Designing a nanobody against archaeal prefoldin subunit beta

A glutamate stands out at this site on archaeal prefoldin subunit beta, a negative charge on a helical surface rich in leucine, isoleucine and glutamine. The binder is a nanobody with three binding loops, CDR1 to CDR3. All structures and changes in binding here come from computation, not measurement.

Target sequence: MSSNQQIPPLVQEQLAKLQQTQQNLQSILAQKQQLEFDKLETEKALEELQKANDDDMVFKHAGTILIKSNKKDLIEELDEKKELAKTKASLLTKQEERLKITLKEGETKIQEMIKNQSVAGTQQPQHDEPRK

Starting binder: EVQLVESGGGVVQPGGSLRLSCAASGFTGNFILAYWYRQAAGIERELIASIGLGGTTSYVDSVKGRFTISRDNSENTMYLQMNSLRAEDTGLYYCTAFMNPNGGGPPKIELYWGQGTLVTVSS

Predicted starting complex, target first:
């Protein structure tokens, strides 16, 4: 049967920082995933537009409706969107790398704090009783 | 209520393998930091492996290369794969973890211990 114990306020603070850092990392990864989907969608649209004739009728989404456009304007718009996505992806990758480093450093720090407490005589597991 | 339950212990010959599991119940988030400890008779409890939020692992020298800690966040389960077992690996194996029982609410992180699972390595 498992048990739990209260942890010192300093350790609690460091663990909360780790958890916040992990949440931030998950948010960055979600943004990267959405950005990759948007990139692939844009690339597919550009690929199909290149096959169209200059005079072909083309349309773009405006919310729930389609608005008539032309091949040249759509290619320019999608190329700009593609370039902005590349810049955003680069920034998100740098943020991801920094957050991973911060996580590793924080985990190492907490492990050292626990190791020191284990050397000082960590209490045996106790059911429903906090540290005596 | 959050509980950690170990399983997979047993009797094995030297050189054999065992896979220990540590399952969390009553918990909707992830292990924050998780650990395996072992305790042989008459000896203080020893930290042998750790795994962090990003999957970073560490091991004590005596098990490095033979034991592998891993986690499956979708099942709230941590594992210890033990290969090339030796007589000195005999002991009671505990999982422990820092967890927030609310999964992501205001921080109230606690350290949880399992009850232990016995591993015996003998001829």
């Amino acid at each position: 049967m498992s048990s739990n114990q209260q942890i010192p306020p300093l350790v609690q603070e460091q663990l909360a920082k780790l958890q916040q850092t992990q949440q931030n990392l998950q948010s960055i990864l979600a943004q990267k995933q959405q950005l990759e989907f948007d990139k692939l969608e844009t690339e597919k649209a550009l690929e199909e537009l290149q096959k169209a004739n200059d005079d072909d009728m083309v349309f773009k989404h405006a919310g729930t409706i389609l608005i008539k456009s032309n091949k040249k304007d759509l290619i320019e718009e999608l190329d700009e969107k593609k370039e902005l996505a590349k810049t955003k992806a680069s920034l998100l990758t740098k943020q991801e790398e920094r957050l991973k480093i911060t996580l590793k450093e924080g985990e190492t720090k907490i492990q050292e704090m626990i190791k020191n407490q284990s050397v000082a005589g960590t209490q045996q597991p106790q059911h429903d009783e906090p540290r005596k | 209520e959050v509980q950690l339950v170990e399983s997979g212990g047993g009797v094995v010959q030297p050189g054999g393998s065992l896979r220990l599991s540590c399952a969390a119940s009553g918990f909707t988030g992830n292990f924050i930091l998780a650990y395996w400890y072992r305790q042989a008779a008459g000896i203080e409890r020893e930290l042998i492996a750790s795994i962090g939020l990003g999957g970073t692992t560490s091991y004590v020298d005596s098990v490095k290369g033979r034991f592998t800690i891993s986690r499956d966040n979708s099942e709230n389960t941590m594992y210890l794969q033990m290969n090339s077992l030796r007589a000195e690996d005999t002991g009671l194996y505990y999982c422990t973890a820092f967890m927030n029982p609310n999964g992501g609410g205001p921080p109230k992180i606690e350290l949880y211990w399992g009850q232990g699972t016995l591993v015996t390595v003998s001829s």

Residues are numbered sequentially along each chain, not by an antibody scheme. Each variant makes substitutions in the current lead, the best binder so far, and is compared with it.

1. Would Ile32Leu, Gly54Ala and Leu111Glu tighten or loosen the grip? Binder Ile32 rests on target Gln19, Gly54 grazes target Gln22 and Glu107, and Leu111 packs and pairs backbones with target Gln5. They are predicted to tighten it, and this variant becomes the current lead. The binder shifts: Ala54 meets target Leu103 and Lys104, and both its backbone and binder Thr56 hydrogen-bond to target Glu107. Leu32 skims target Leu18, Glu111 lies against target Ile7, and bonds to target Ser2 and Ser3 disappear. Better anchoring of CDR2 plausibly outweighs those losses.

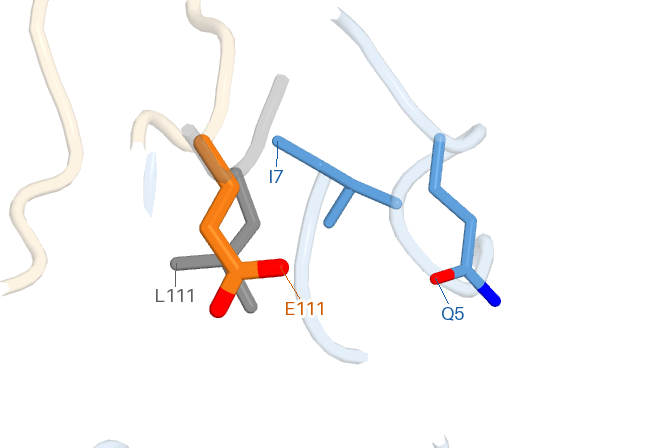
Leu111Glu beside target Gln5 and Ile7, with the old side chain gray, the new one orange and target residues blue. The close-ups each come from a single predicted structure, whose polar contacts are dashed; some don't hold up in repeat predictions, and the text doesn't count them.

2. How do Tyr35Phe and Leu53Ile affect affinity? Binder Tyr35 sits against target Ile114, while Leu53 touches target Gln22 and bonds through its backbone to target Glu107. Predicted affinity increases, and both substitutions are carried forward. The new residues keep the same partners, and packing on target Lys104 and Asn4 is lost elsewhere, so the contacts do not explain the gain. Removing a hydroxyl beside a nonpolar isoleucine may help.

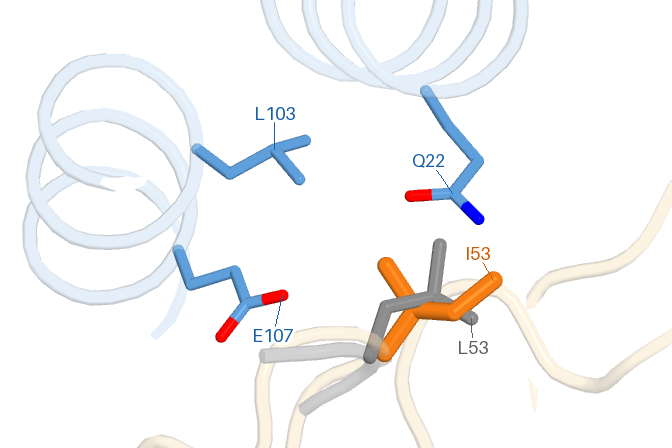
Leu53Ile with target Gln22, Leu103 and Glu107.

3. Could Phe35Arg and Gly52Ser give a tighter hold? Binder Phe35 leans on target Ile114, and Gly52 just reaches target Glu107 and Gln111. No, the computed hold is far looser. The variant cannot be placed reliably on the target, so its contacts are unknown. A charge beside isoleucine could be costly, as could a side chain where glycine leaves little room.

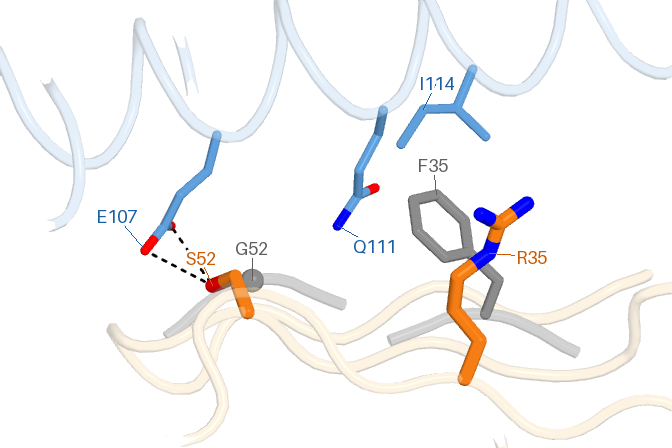
Gly52Ser and Phe35Arg with target Glu107, Gln111 and Ile114.

4. Is the binder worse than the current lead after Ser50Tyr and Ala54Leu? Ser50 hydrogen-bonds to target Gln111, while Ala54 touches target Leu103 and bonds through its backbone to target Glu107. Yes, it is predicted to bind worse. In a shifted pose, Tyr50 bonds to target Glu107 and Leu54 reaches target Lys100, but binder positions 54 and 56 lose their backbone bonds to that glutamate. The added bulk probably unseats CDR2.

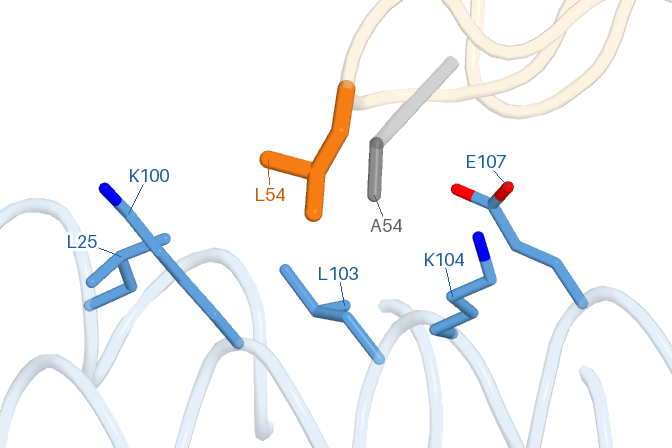
Ala54Leu with target Leu25, Lys100, Leu103, Lys104 and Glu107.

5. Are Leu32Arg and Tyr59Asp likely to make the binder stickier? Leu32 lies against target Gln19, and Tyr59 brushes target Lys115. No, it is expected to be far less sticky. No dependable bound structure emerges. Aspartate near lysine looks attractive, but an exposed charge pair often gains little, and arginine may fit poorly where leucine meets the helix.

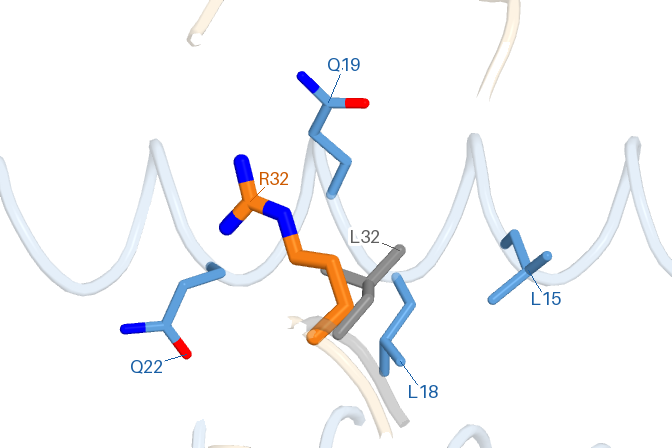
Leu32Arg with target Leu15, Leu18, Gln19 and Gln22.

6. What do Gly55Tyr and Lys108Leu do to binding? Binder Gly55 has only glancing contact with target Glu107, as Lys108 does with target Gln12. The predicted effect is about neutral, and the current lead stays. Both new residues remain just as lightly engaged, which suggests that these side chains lie at the margin of the interface.

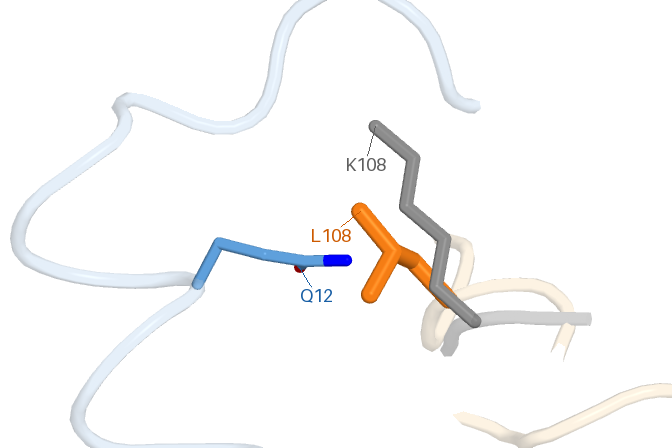
Lys108Leu with target Gln12.

7. Would Leu32Glu, Gly52Thr and Ile53His strengthen or weaken the grip? Binder Leu32 contacts target Gln19, Gly52 skims target Glu107 and Gln111, and Ile53 touches target Gln22 while its backbone bonds to target Glu107. They weaken the modelled grip greatly. With no trustworthy pose, the cause is uncertain: making nonpolar contact residues polar may hurt, and branched threonine may crowd the glycine's place.

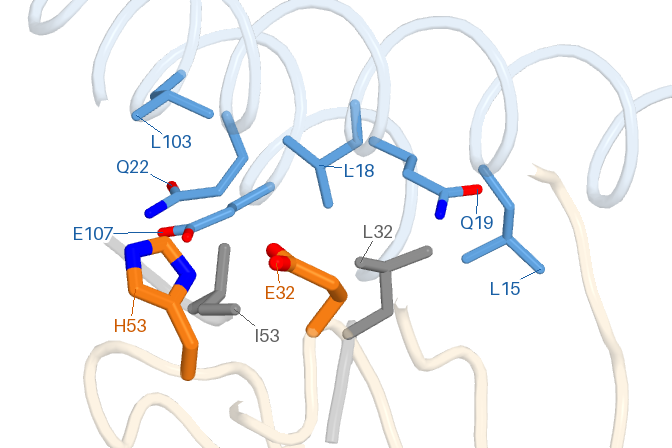
Leu32Glu and Ile53His with target residues including Gln19, Gln22 and Glu107.

8. How does affinity respond to Leu33Phe, Ser50Arg and Tyr59Asn? Binder Leu33 nestles among target Leu18, Ile110 and Gln111, Ser50 bonds to that glutamine, and Tyr59 grazes target Lys115. Computed affinity falls sharply. Phe33 keeps the leucine's partners and adds target Glu107, Arg50 bonds to the backbone of target Gln111, and Asn59 finds no lasting partner. The binder moves, losing packing on target Lys115 and Gln19, perhaps because the larger side chains overfill the interface.

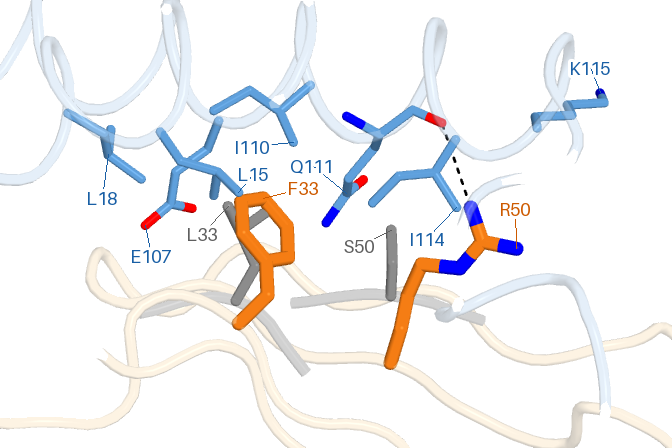
Leu33Phe and Ser50Arg with target residues including Leu18, Glu107, Ile110 and Gln111.

9. Could Phe35Glu and Ile109Glu secure a firmer hold? Binder Phe35 covers target Ile114, while Ile109 rests on target Leu15 and Gln19 and makes a backbone bond to target Gln12. No, the predicted hold is looser. Glu35 still meets target Ile114, but Glu109 hardly engages, and binder Leu33 leaves target Leu18 and Ile110 as the pose changes. Carboxylates probably suit this nonpolar surface poorly, despite a new bond from binder Asn100 to target Gln19.

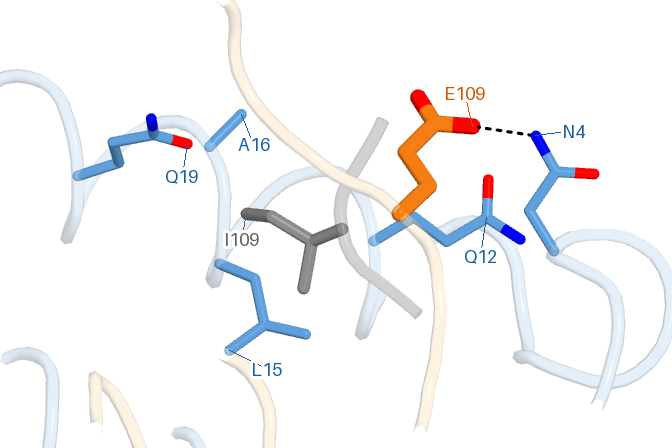
Ile109Glu with target Asn4, Gln12, Leu15, Ala16 and Gln19.

10. Do Ser50Asn, Asn100Ser and Glu111Ile make a worse binder? Ser50 hydrogen-bonds to target Gln111, Asn100 brushes target Gln19, and Glu111 lightly touches target Ile7 and Gln123. Yes, modelled binding is worse. Ser100 gains a bond to target Gln19 and Ile111 packs against target Gln5 and Ile7, but Asn50 lacks the serine's bond, and the shifted binder's Leu47 leaves target Lys115. Those losses may matter more than the gains in CDR3.

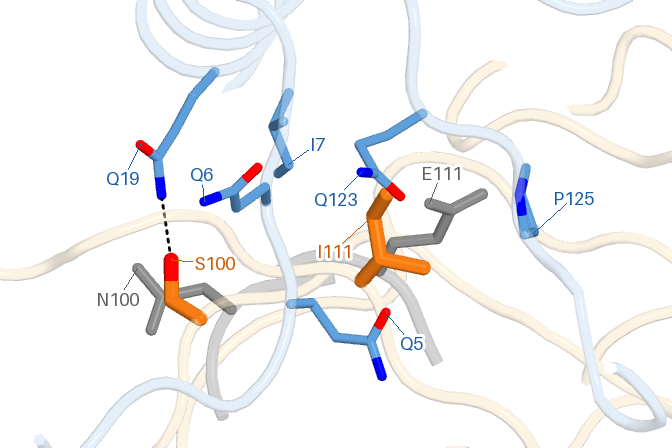
Glu111Ile and Asn100Ser with target residues including Gln5, Ile7 and Gln19.

11. Is a stickier binder likely with Leu32Ile and Phe98Trp? Leu32 meets target Gln19, and Phe98 sits among target Ile7, Leu15 and Ile114. No, the prediction is a less sticky one. Ile32 keeps its partner and Trp98 adds target Val11, but the pose changes, packing on target Leu18, Gln111 and Lys115 is reduced, and binder Lys64 approaches the like charge of target Lys115. The bigger ring may be displacing its neighbours.

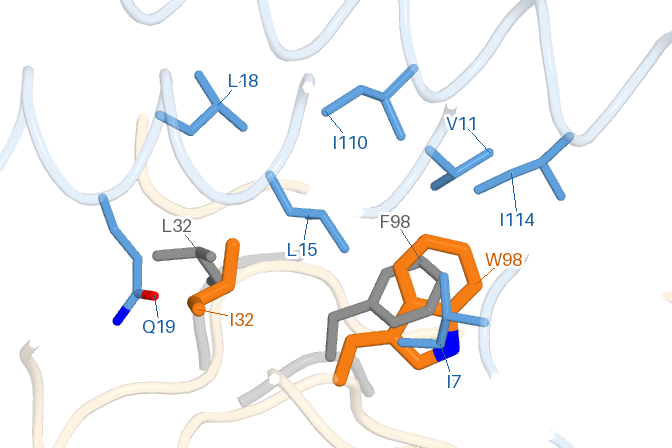
Phe98Trp and Leu32Ile with target residues including Ile7, Val11, Leu15, Gln19 and Ile114.

12. What is the effect of Phe35Tyr and Glu110Asp on binding? Binder Phe35 contacts target Ile114, and Glu110 only just reaches target Ile7 and Arg131. It is unfavourable: predicted binding suffers. Tyr35 keeps the same partner, Asp110 skims target Asn4 and Ile7, and binder Ser50 stops packing against target Gln111. A cost for the hydroxyl would agree with variant 2, although neither variant isolates it.

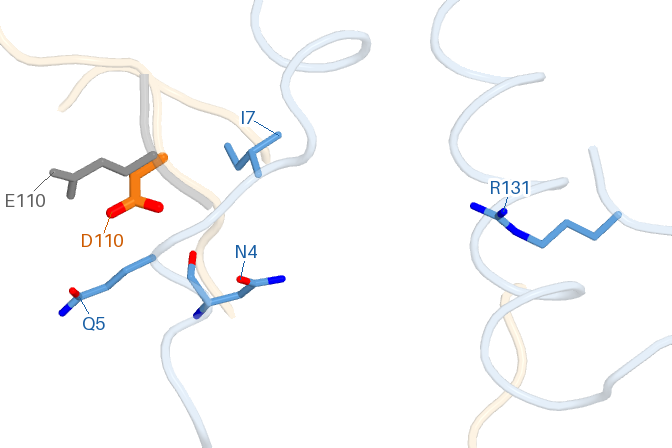
Glu110Asp with target Asn4, Gln5, Ile7 and Arg131.

13. Would Ile53His, Ala54Tyr and Thr56Gln tighten or loosen the grip? Binder Ile53 touches target Gln22 and Ala54 target Leu103. All three backbones bond to target Glu107, as does the side chain of Thr56, whose backbone also bonds to target Gln111. The computed grip loosens greatly. His53 preserves its contacts and Tyr54 reaches target Leu25 and Gln26, but positions 54 and 56 give up their former hydrogen bonds. Dismantling that network is the likely cause.

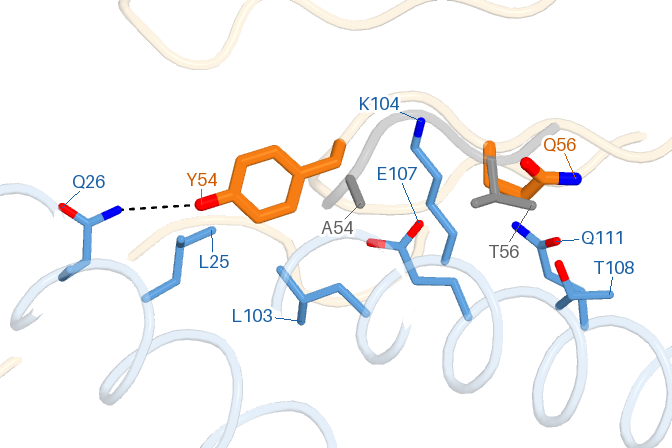
Thr56Gln and Ala54Tyr with target residues including Leu25, Gln26, Leu103, Glu107 and Gln111.

14. What happens to affinity with Phe31Ile and Ala34Met? Neither of these CDR1 residues is in steady contact with the target. Predicted affinity increases, and this variant becomes the current lead. The new side chains also stay off the target. Elsewhere, binder Tyr59 gains a backbone bond to target Lys115, and binder Ser50 loses packing on target Gln111. The benefit seems indirect: position 34 usually faces a nanobody's core, where methionine might support the loop.

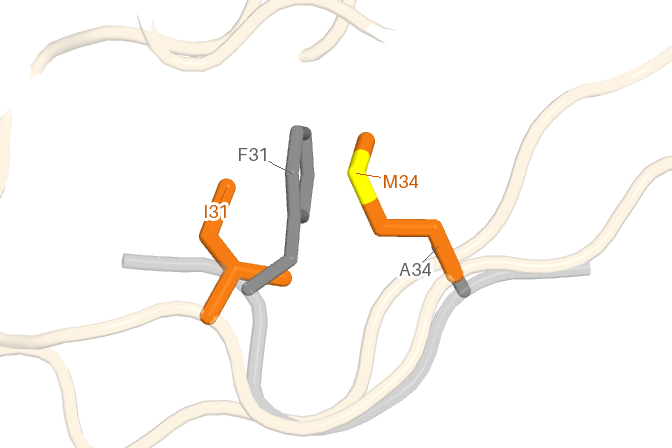
Phe31Ile and Ala34Met, with no target residue near enough to draw.

15. Could Leu32Ile and Phe35Tyr give a tighter hold? Binder Leu32 rests on target Gln19, and Phe35 on target Ile114. No, a far looser hold is predicted. Tyr35 keeps its partner, while Ile32 spreads onto target Leu15 and Leu18, and binder Leu33 loses the latter. Isoleucine's branch near the backbone may disturb its neighbour, as in variant 11, compounding a possible penalty for the hydroxyl.

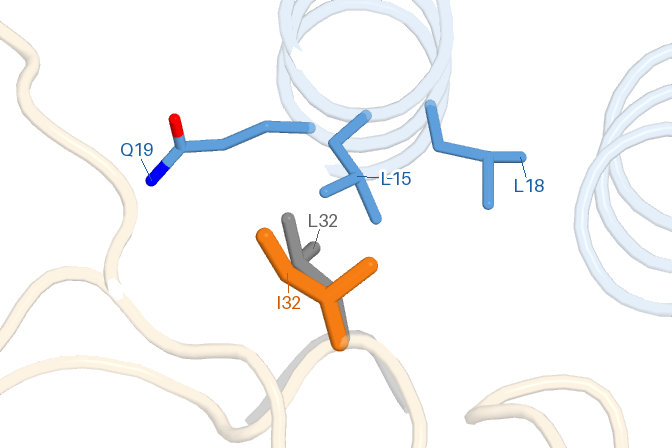
Leu32Ile with target Leu15, Leu18 and Gln19.

16. Does the binder fall behind the current lead with Leu33Arg and Ser58His? Leu33 packs among target Leu18, Ile110 and Gln111, and Ser58 touches the same glutamine. Yes, it is expected to bind far worse. No convincing placement on the target is found. Burying arginine's charge between nonpolar residues is a plausible cause, though the histidine may contribute.

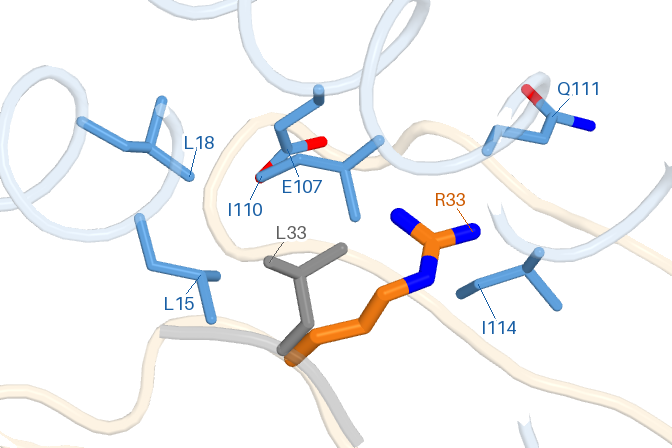
Leu33Arg with target residues including Leu18, Ile110 and Gln111.

17. Are Gly52Tyr and Glu110Leu likely to add stickiness? Binder Gly52 grazes target Glu107 and Gln111, and Glu110 now lies against target Ser3. No, the modelled binder is far less sticky. Tyr52 presses on target Glu107, Ile110 and Gln111, bonding to that glutamine's backbone, and Leu110 meets target Ser3 and Asn4. The pose shifts and binder Leu33 loses all its former packing, suggesting that the tyrosine wedges it away.

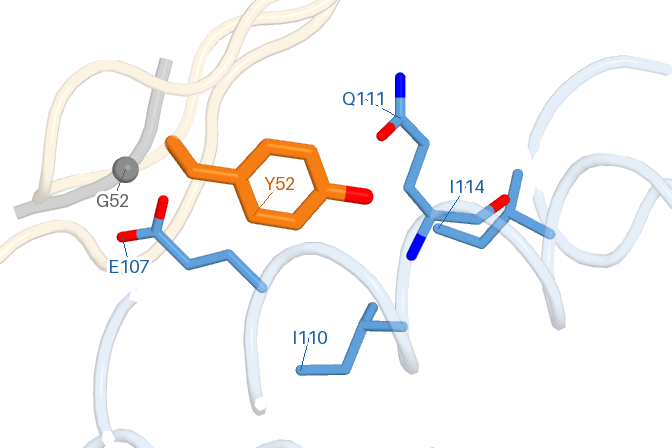
Gly52Tyr with target Glu107, Ile110, Gln111 and Ile114.

The best design overall is variant 14, which carries Phe31Ile, Ile32Leu, Ala34Met, Tyr35Phe, Leu53Ile, Gly54Ala and Leu111Glu. It is predicted to bind far better than the starting design, with moderate confidence in its modelled interface.

Final binder: EVQLVESGGGVVQPGGSLRLSCAASGFTGNILLMFWYRQAAGIERELIASIGIAGTTSYVDSVKGRFTISRDNSENTMYLQMNSLRAEDTGLYYCTAFMNPNGGGPPKIEEYWGQGTLVTVSS

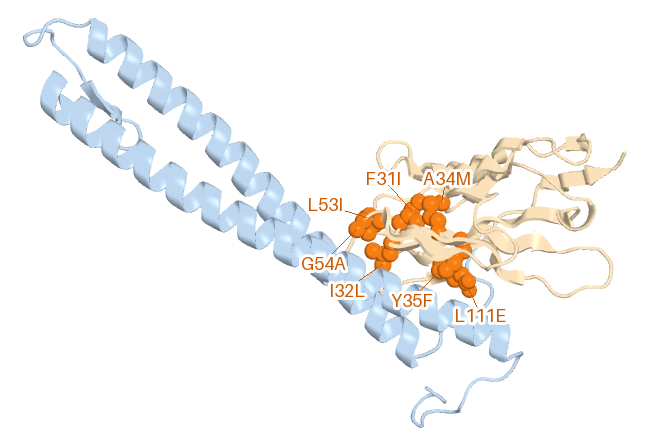
The final complex, with the target pale blue, the binder pale orange and side chains that differ from the start as orange spheres.

Against this target, the predictions favour a close nonpolar fit across the helices. Binder Leu33 meets target Leu18 and Ile110, Phe35 covers target Ile114, Phe98 spans target Ile7, Leu15 and Ile114, and Ile109 lies on target Leu15 and Gln19. Designs fare better with leucine than isoleucine at binder position 32, and with phenylalanine than tyrosine at 35. Binder Ile31 and Met34 may support this face from behind.

They also favour a compact CDR2 around target Glu107 and Gln111. Binder Ile53, Ala54 and Thr56 hydrogen-bond to the glutamate, Ser50 bonds to the glutamine, and Gly52 appears to allow the close approach. Binder positions 55 and 108 seem tolerant of change.

Because substitutions always come in groups here, each single preference is an inference. Taken together, the predictions argue against charges at binder positions 32, 33, 35 and 109, and against extra bulk at 33, 50, 52, 54, 56 and 98. Above all, they disfavour new contacts that cost binder Leu33 its packing or break the backbone bonds to target Glu107.